Tuning a minibinder against stage III sporulation protein D

Our target is stage III sporulation protein D from Bacillota, a putative transcriptional regulator of the DeoR family. Here is its sequence: MQDHIRERVLKIAAYLVQHNCTVRQAAIVFRVSKSTVHKDVTERLPRLNEDLAGKVRQVLDQNKAERHLRGGEATRKKYQEKKERRISPPVAE

We start from this 85-residue minibinder: SYEFKDPIAREIFEIALQVARNSFRDMYYDKNGRVSESDLQNLADEIMDLLGEEYDFDKIAPEDIRAMRRLVLEALRRFYREAQQ

In silico complex, binder last:
Amino acid sequence: MQDHIRERVLKIAAYLVQHNCTVRQAAIVFRVSKSTVHKDVTERLPRLNEDLAGKVRQVLDQNKAERHLRGGEATRKKYQEKKERRISPPVAE
Amino acid sequence: SYEFKDPIAREIFEIALQVARNSFRDMYYDKNGRVSESDLQNLADEIMDLLGEEYDFDKIAPEDIRAMRRLVLEALRRFYREAQQ
């Protein structure tokens, strides 16, 4: 595994656990596709740190359950608030 | 050569290009260079979906959004040609 991919995988995993955020949100932060984030944490992460992989899996499972109940609203609300200073496009329009 | 009407569309496009380069590199490696045109189009669509979910595309000119997708796909095709050399 290339060193830059290993570092990215661990950083994405830590970010997901620390912020309890979605794959989509992590994808934007790390400038990668959702498919890349998903592969990083489901296929690559377990080979690097099995304990952290378990924690990330719990985050993703909880996000899926919350999306089923009310997660779409929570995710959309969080998305609208992030990076508003740098990405205040609705106002700059 | 395309000029975005909304300055924020240009900023979103710069993010899209960063996502495109990183995601193309991973896809090219994972597929051992066996990347099809359909793969590039699907990746462009995935990138536009990601950005549309995180930024309010309803407040951006539709022609800017269409141009953004076209330019992202053109960049992916360029990355592919460069990787083949």

The site is largely helical and rich in positive charge. The binder's first helix lies against the target loop of R31, V32 and S33, and reaches the target's R8, K39 and R44. Its second helix meets the target's R24, A27, I28, K34 and S35. All the structures and binding effects here come from computation, not measurement.

Let's begin with L50I, in the binder's second helix, where leucine nestles among the target's R24, A27, I28 and K34. The predicted effect is strongly unfavorable for binding. The variant cannot be placed reliably on the target, so we have no new contacts to read. Isoleucine branches closer to the backbone than leucine, and that shape may fit poorly here.

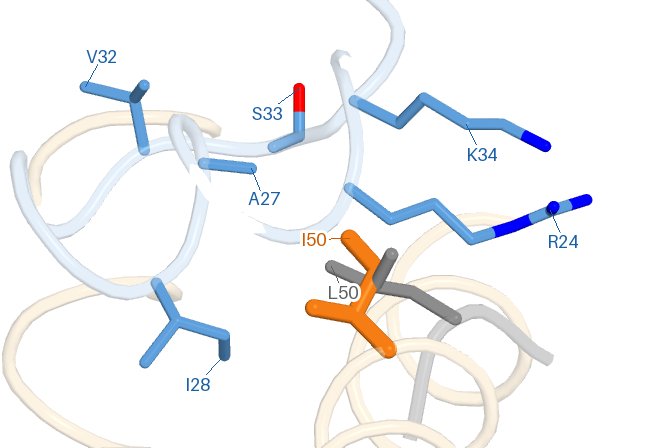
L50I, with the old side chain in gray, the new one in orange, and target residues including R24, A27, I28 and K34 in blue. These views use one predicted model apiece and draw its polar contacts as dashes; only those that persist from model to model count as bonds in the text.

Next is V19L, in the first helix, where valine rests against the target's R31 and V32. This variant is predicted to bind the target worse. Leucine reaches the same residues, but the binder shifts, which suggests there is little room for a longer side chain.

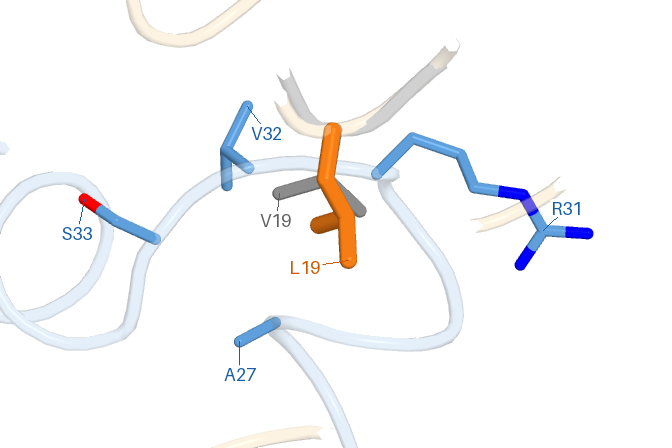
V19L beside target A27, R31, V32 and S33, with the old binder overlaid on the new pose.

Now take I8A, which shortens a first-helix isoleucine that has no lasting contact with the target. Under this change, modelled affinity holds about steady. Alanine makes no lasting contact either, although the binder moves. Our working design is still the starting one.

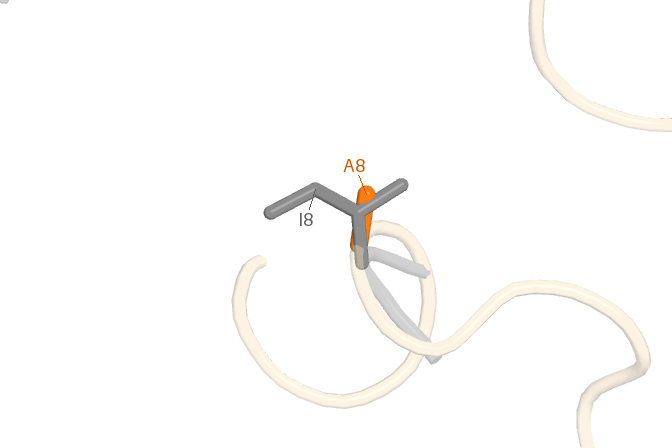
I8A, with the old binder overlaid on the new pose and no target residue near enough to draw.

Q18E and Y29E come together in the first helix. The glutamine leans on and hydrogen-bonds to target R31, while the tyrosine grazes target Q2. With both engineered in, the target is expected to find the binder a tighter partner. Binder E18 still leans on R31 and now forms a salt bridge with it, and E29 brushes target Q2, H4 and I5, though binder D30 loses its bridge to target R44. The new charge pair is a plausible reason, but we can't divide the credit. Both changes enter the working design.

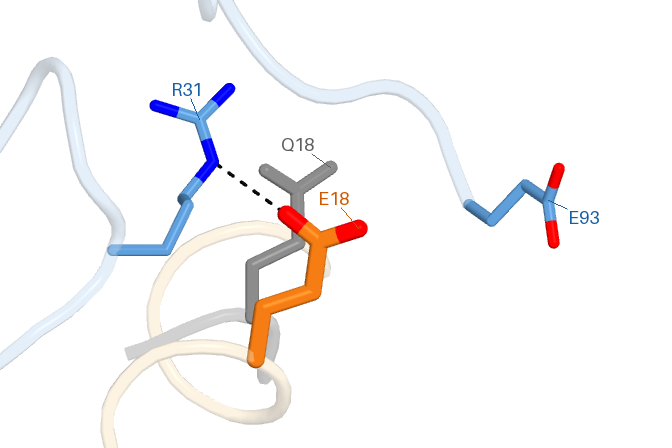
Q18E with target R31 and E93.

Now we pair V19L with E46N. The valine sits against target R31 and V32, and the glutamate, in the second helix, hydrogen-bonds to target S35 and the backbone of K34 and S35. In the prediction, this variant falls far short of the working design. Leucine keeps the valine's partners, but asparagine holds on to nothing, the pose shifts, and binder D26 loses a salt bridge to target R44. Shorter and uncharged, asparagine probably cannot replace glutamate, though V19L was already costly alone.

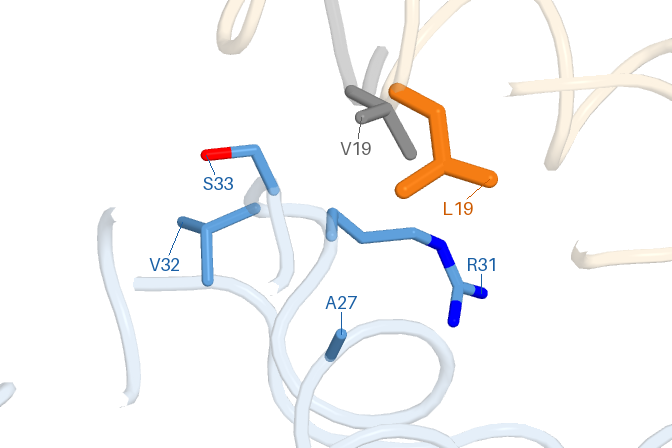
The V19L half of the pair, with target A27, R31, V32 and S33.

F13L replaces a first-helix phenylalanine that doesn't engage the target. The computed effect is roughly neutral for binding. Leucine also stays out of the interface, and presumably serves the binder much as the ring does. We keep phenylalanine.

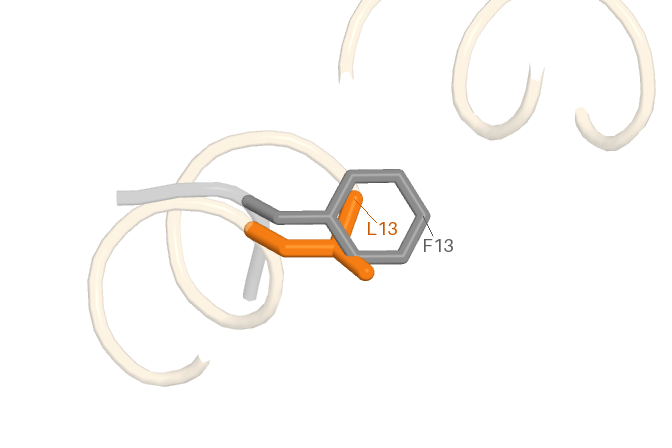
F13L, with no target residue close enough to show.

Y55F removes the hydroxyl from a second-helix tyrosine that only skims target I28. The variant is predicted to bind about as well. Phenylalanine skims I28 too, so the hydroxyl seems to add little. The tyrosine stays.

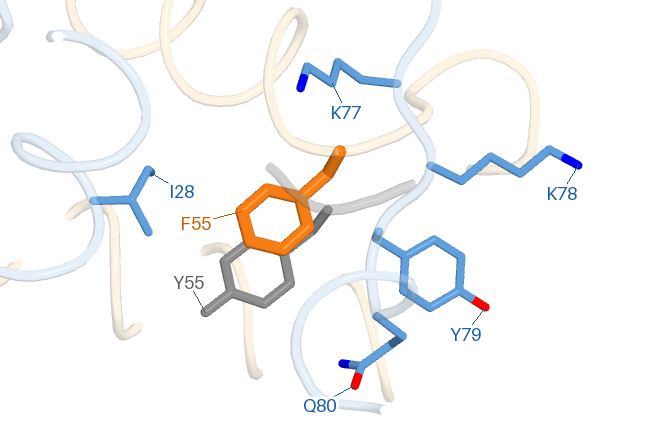
Y55F with target I28 and K77 through Q80.

What about V19E, which puts a charge where valine meets target R31 and V32? Predicted affinity goes down sharply. The binder adopts a different pose, with the glutamate lying against target K34 and hydrogen-bonding to S35 and the backbone of both. Even beside an arginine, the original spot apparently suits a small nonpolar group, and new hydrogen bonds elsewhere don't make up for it.

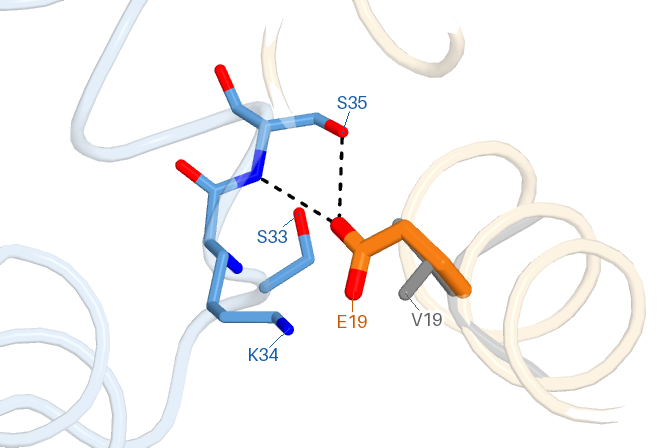
V19E with target S33, K34 and S35, the old binder overlaid on the new pose.

I8R puts arginine in place of the binder's isoleucine 8, which lies outside the interface. If we engineer this in, the target is predicted to find a tighter partner. The arginine has no steady partner on the target, so the contacts don't explain the gain. Perhaps a polar residue suits this part of the binder better. We carry I8R forward.

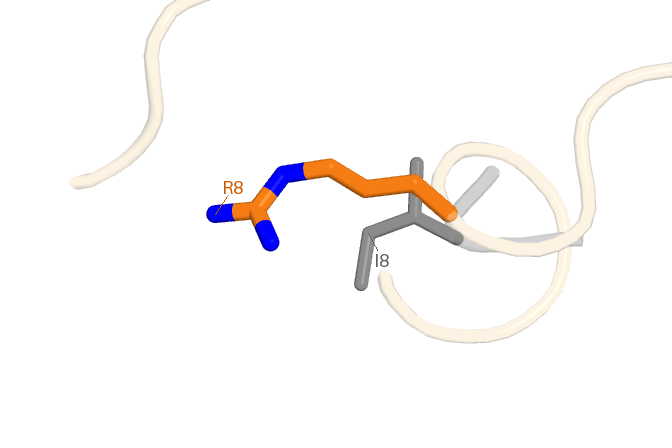
I8R in the binder, with no target residue within drawing range.

On this background we try Y55F again, the tyrosine still lightly touching target I28. The binder carrying it about matches the working design in computed binding. The same light contact survives, again suggesting that the hydroxyl is dispensable, and the change is not taken up.

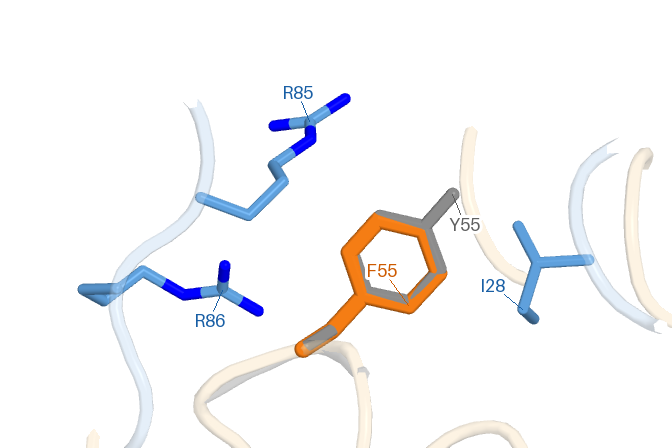
Y55F with target I28, R85 and R86, the old binder overlaid on the new pose.

Next come E29T and Y55P. The glutamate brushes target Q2, H4 and I5, and the tyrosine brushes I28. The modelled effect is unfavorable for binding. Threonine grazes only Q2, proline leaves the target, and the pose shifts. Binder E53 trades its salt bridge with target K34 for one with R24, and binder E54 comes off I28. Proline may distort the second helix, since it cannot donate a backbone hydrogen bond, but the threonine could contribute too.

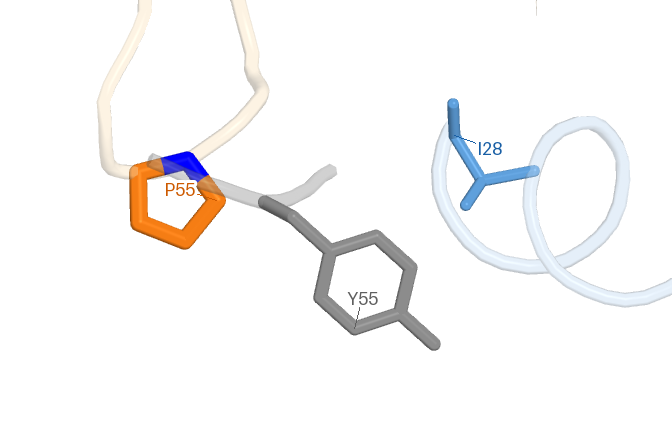
Y55P with target I28.

R25L removes a first-helix arginine that lies against target H4 and hydrogen-bonds to it. This variant is expected to bind about as well. Leucine has no lasting contact there, so the link to H4 appears to be worth little. The working design keeps its arginine.

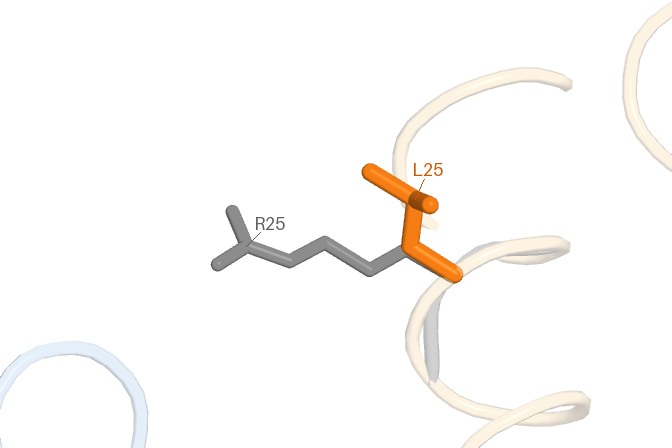
R25L, the old binder overlaid on the new pose, with no target residue near enough to draw.

One position along is D26T. The aspartate forms salt bridges with target R8 and R44 and touches T36, while sitting near the like charge of target D40. Under D26T, computed affinity goes down. Threonine offers just a hydrogen bond to target R8. Losing the salt bridges probably costs more than easing the repulsion saves.

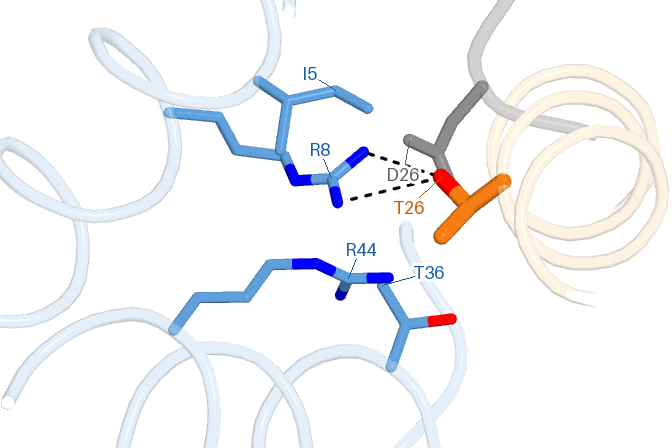
D26T with target I5, R8, T36 and R44.

D49K reverses a charge in the second helix, at an aspartate with no regular target partner. The target is predicted to find this binder an essentially unchanged partner. Lysine makes no steady contact either, which is likely why the reversal is tolerated. We stay with aspartate.

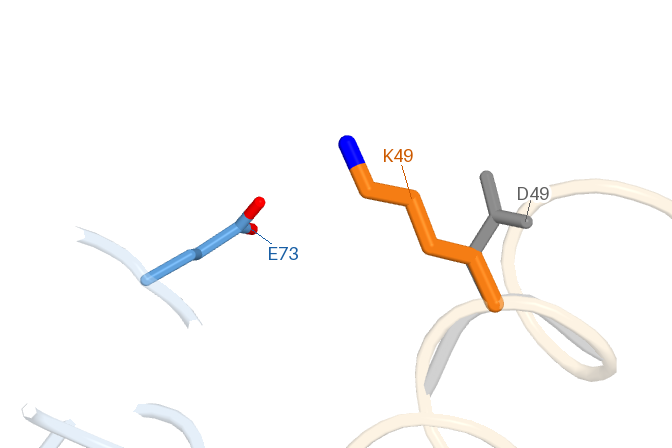
D49K with target E73, the old binder overlaid on the new pose.

We return to L50I, now in the current working design, where leucine still sits among target R24, A27, I28 and K34. This variant greatly underperforms the working design in predicted binding. Isoleucine touches target I28, S33 and K34 but loses R24 and A27. The two side chains have the same atoms, so shape seems to matter here beyond hydrophobicity.

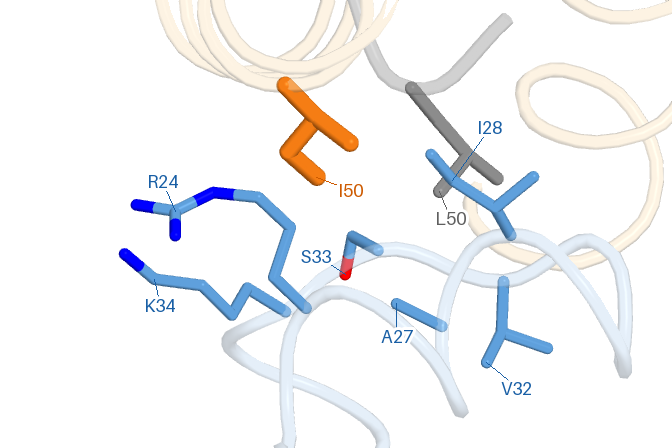
L50I among target R24, A27, I28, V32, S33 and K34.

I15E and E18S alter two first-helix residues that both press against target R31, with E18 adding a salt bridge. The predicted effect is unfavorable for binding. The new E15 only grazes target I28, and S18 scarcely reaches R31. The likely cost is the lost hold on that arginine, though we can't say which change matters more.

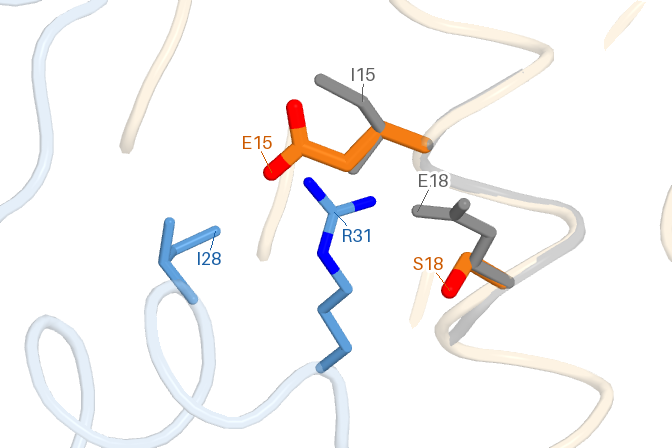
I15E and E18S with target I28 and R31, the old binder overlaid on the new pose.

Now consider E18K with N22W. Binder E18 pairs with the charge of target R31, and N22, a helical turn away, hydrogen-bonds to that arginine's backbone. The variant is predicted to bind far worse. No dependable pose emerges, so we can only infer why: lysine may repel the arginine, and tryptophan may be too bulky beside the loop.

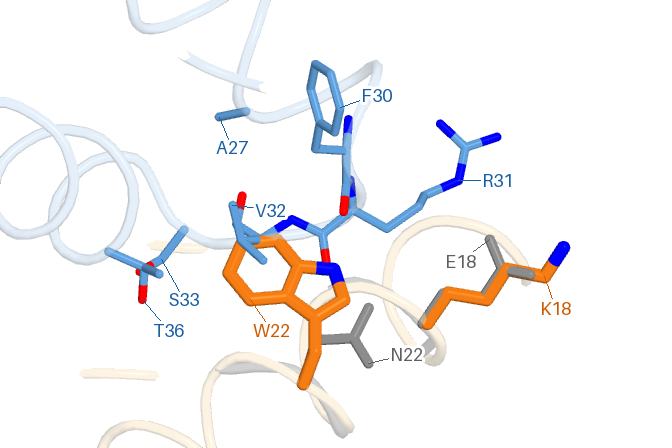
E18K and N22W overlaid on the earlier design's pose, with target residues including F30, R31, V32 and S33.

D56G sits in the loop after the second helix, where the aspartate makes no sustained target contact. Under this change, predicted affinity goes up. Glycine makes no such contact either, but elsewhere binder E29 gains a hydrogen bond to target H4. Glycine allows backbone angles that other residues resist and may let the loop settle, although the local contacts offer no explanation. We keep it.

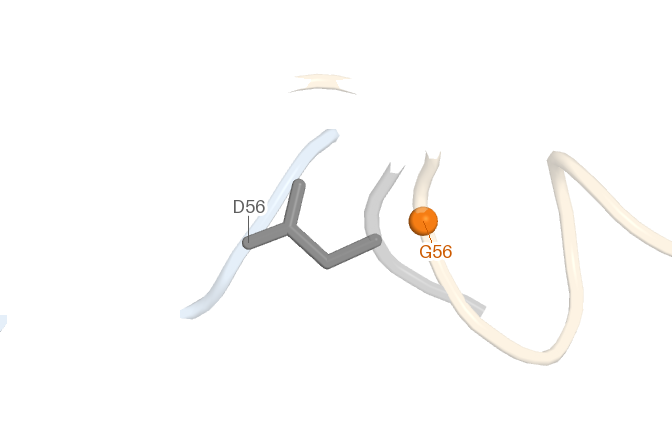
D56G, the old binder overlaid on the new pose, with no target residue close enough to show.

That gives us the best design overall, carrying I8R, Q18E, Y29E and D56G. It is predicted to bind far better than the start, with a confidently modelled interface. Its sequence is: SYEFKDPRAREIFEIALEVARNSFRDMYEDKNGRVSESDLQNLADEIMDLLGEEYGFDKIAPEDIRAMRRLVLEALRRFYREAQQ

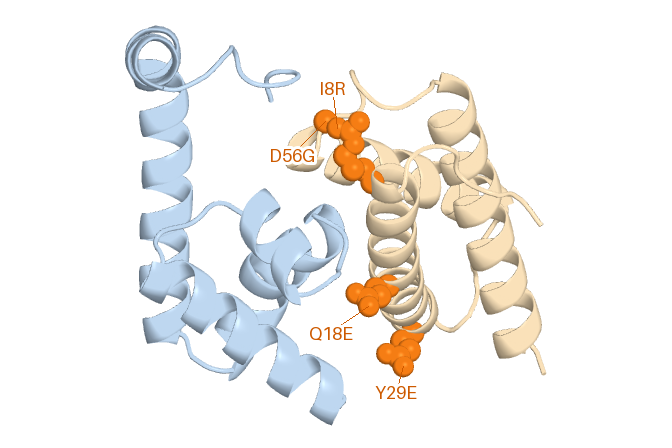
The final complex, with the target in pale blue, the binder in pale orange, and side chains that differ from the start as orange spheres.

So what does this target want? The predictions favor closely fitted nonpolar side chains surrounded by acidic ones. The binder's compact V19 fits against target R31 and V32, and its L50 fits among target R24, A27, I28 and K34. Around target R31, they favor a nonpolar I15, an acidic E18 and a small, polar N22 on the binder, though these were changed only in pairs.

The favored binder also offers D26 to target R8 and R44, and E46 to target K34 and S35. Its D30, E53 and E54 add salt bridges whose worth is untested. Away from the interface, the predictions favor arginine at binder position 8 and glycine at 56, and are indifferent to F13L, R25L, D49K and Y55F. They argue against leucine or glutamate at 19, isoleucine at 50 and threonine at 26. With the caution due to paired changes, they also argue against losing the acid at 18 or 46, adding one at 15, a bulky ring at 22, and proline at 55.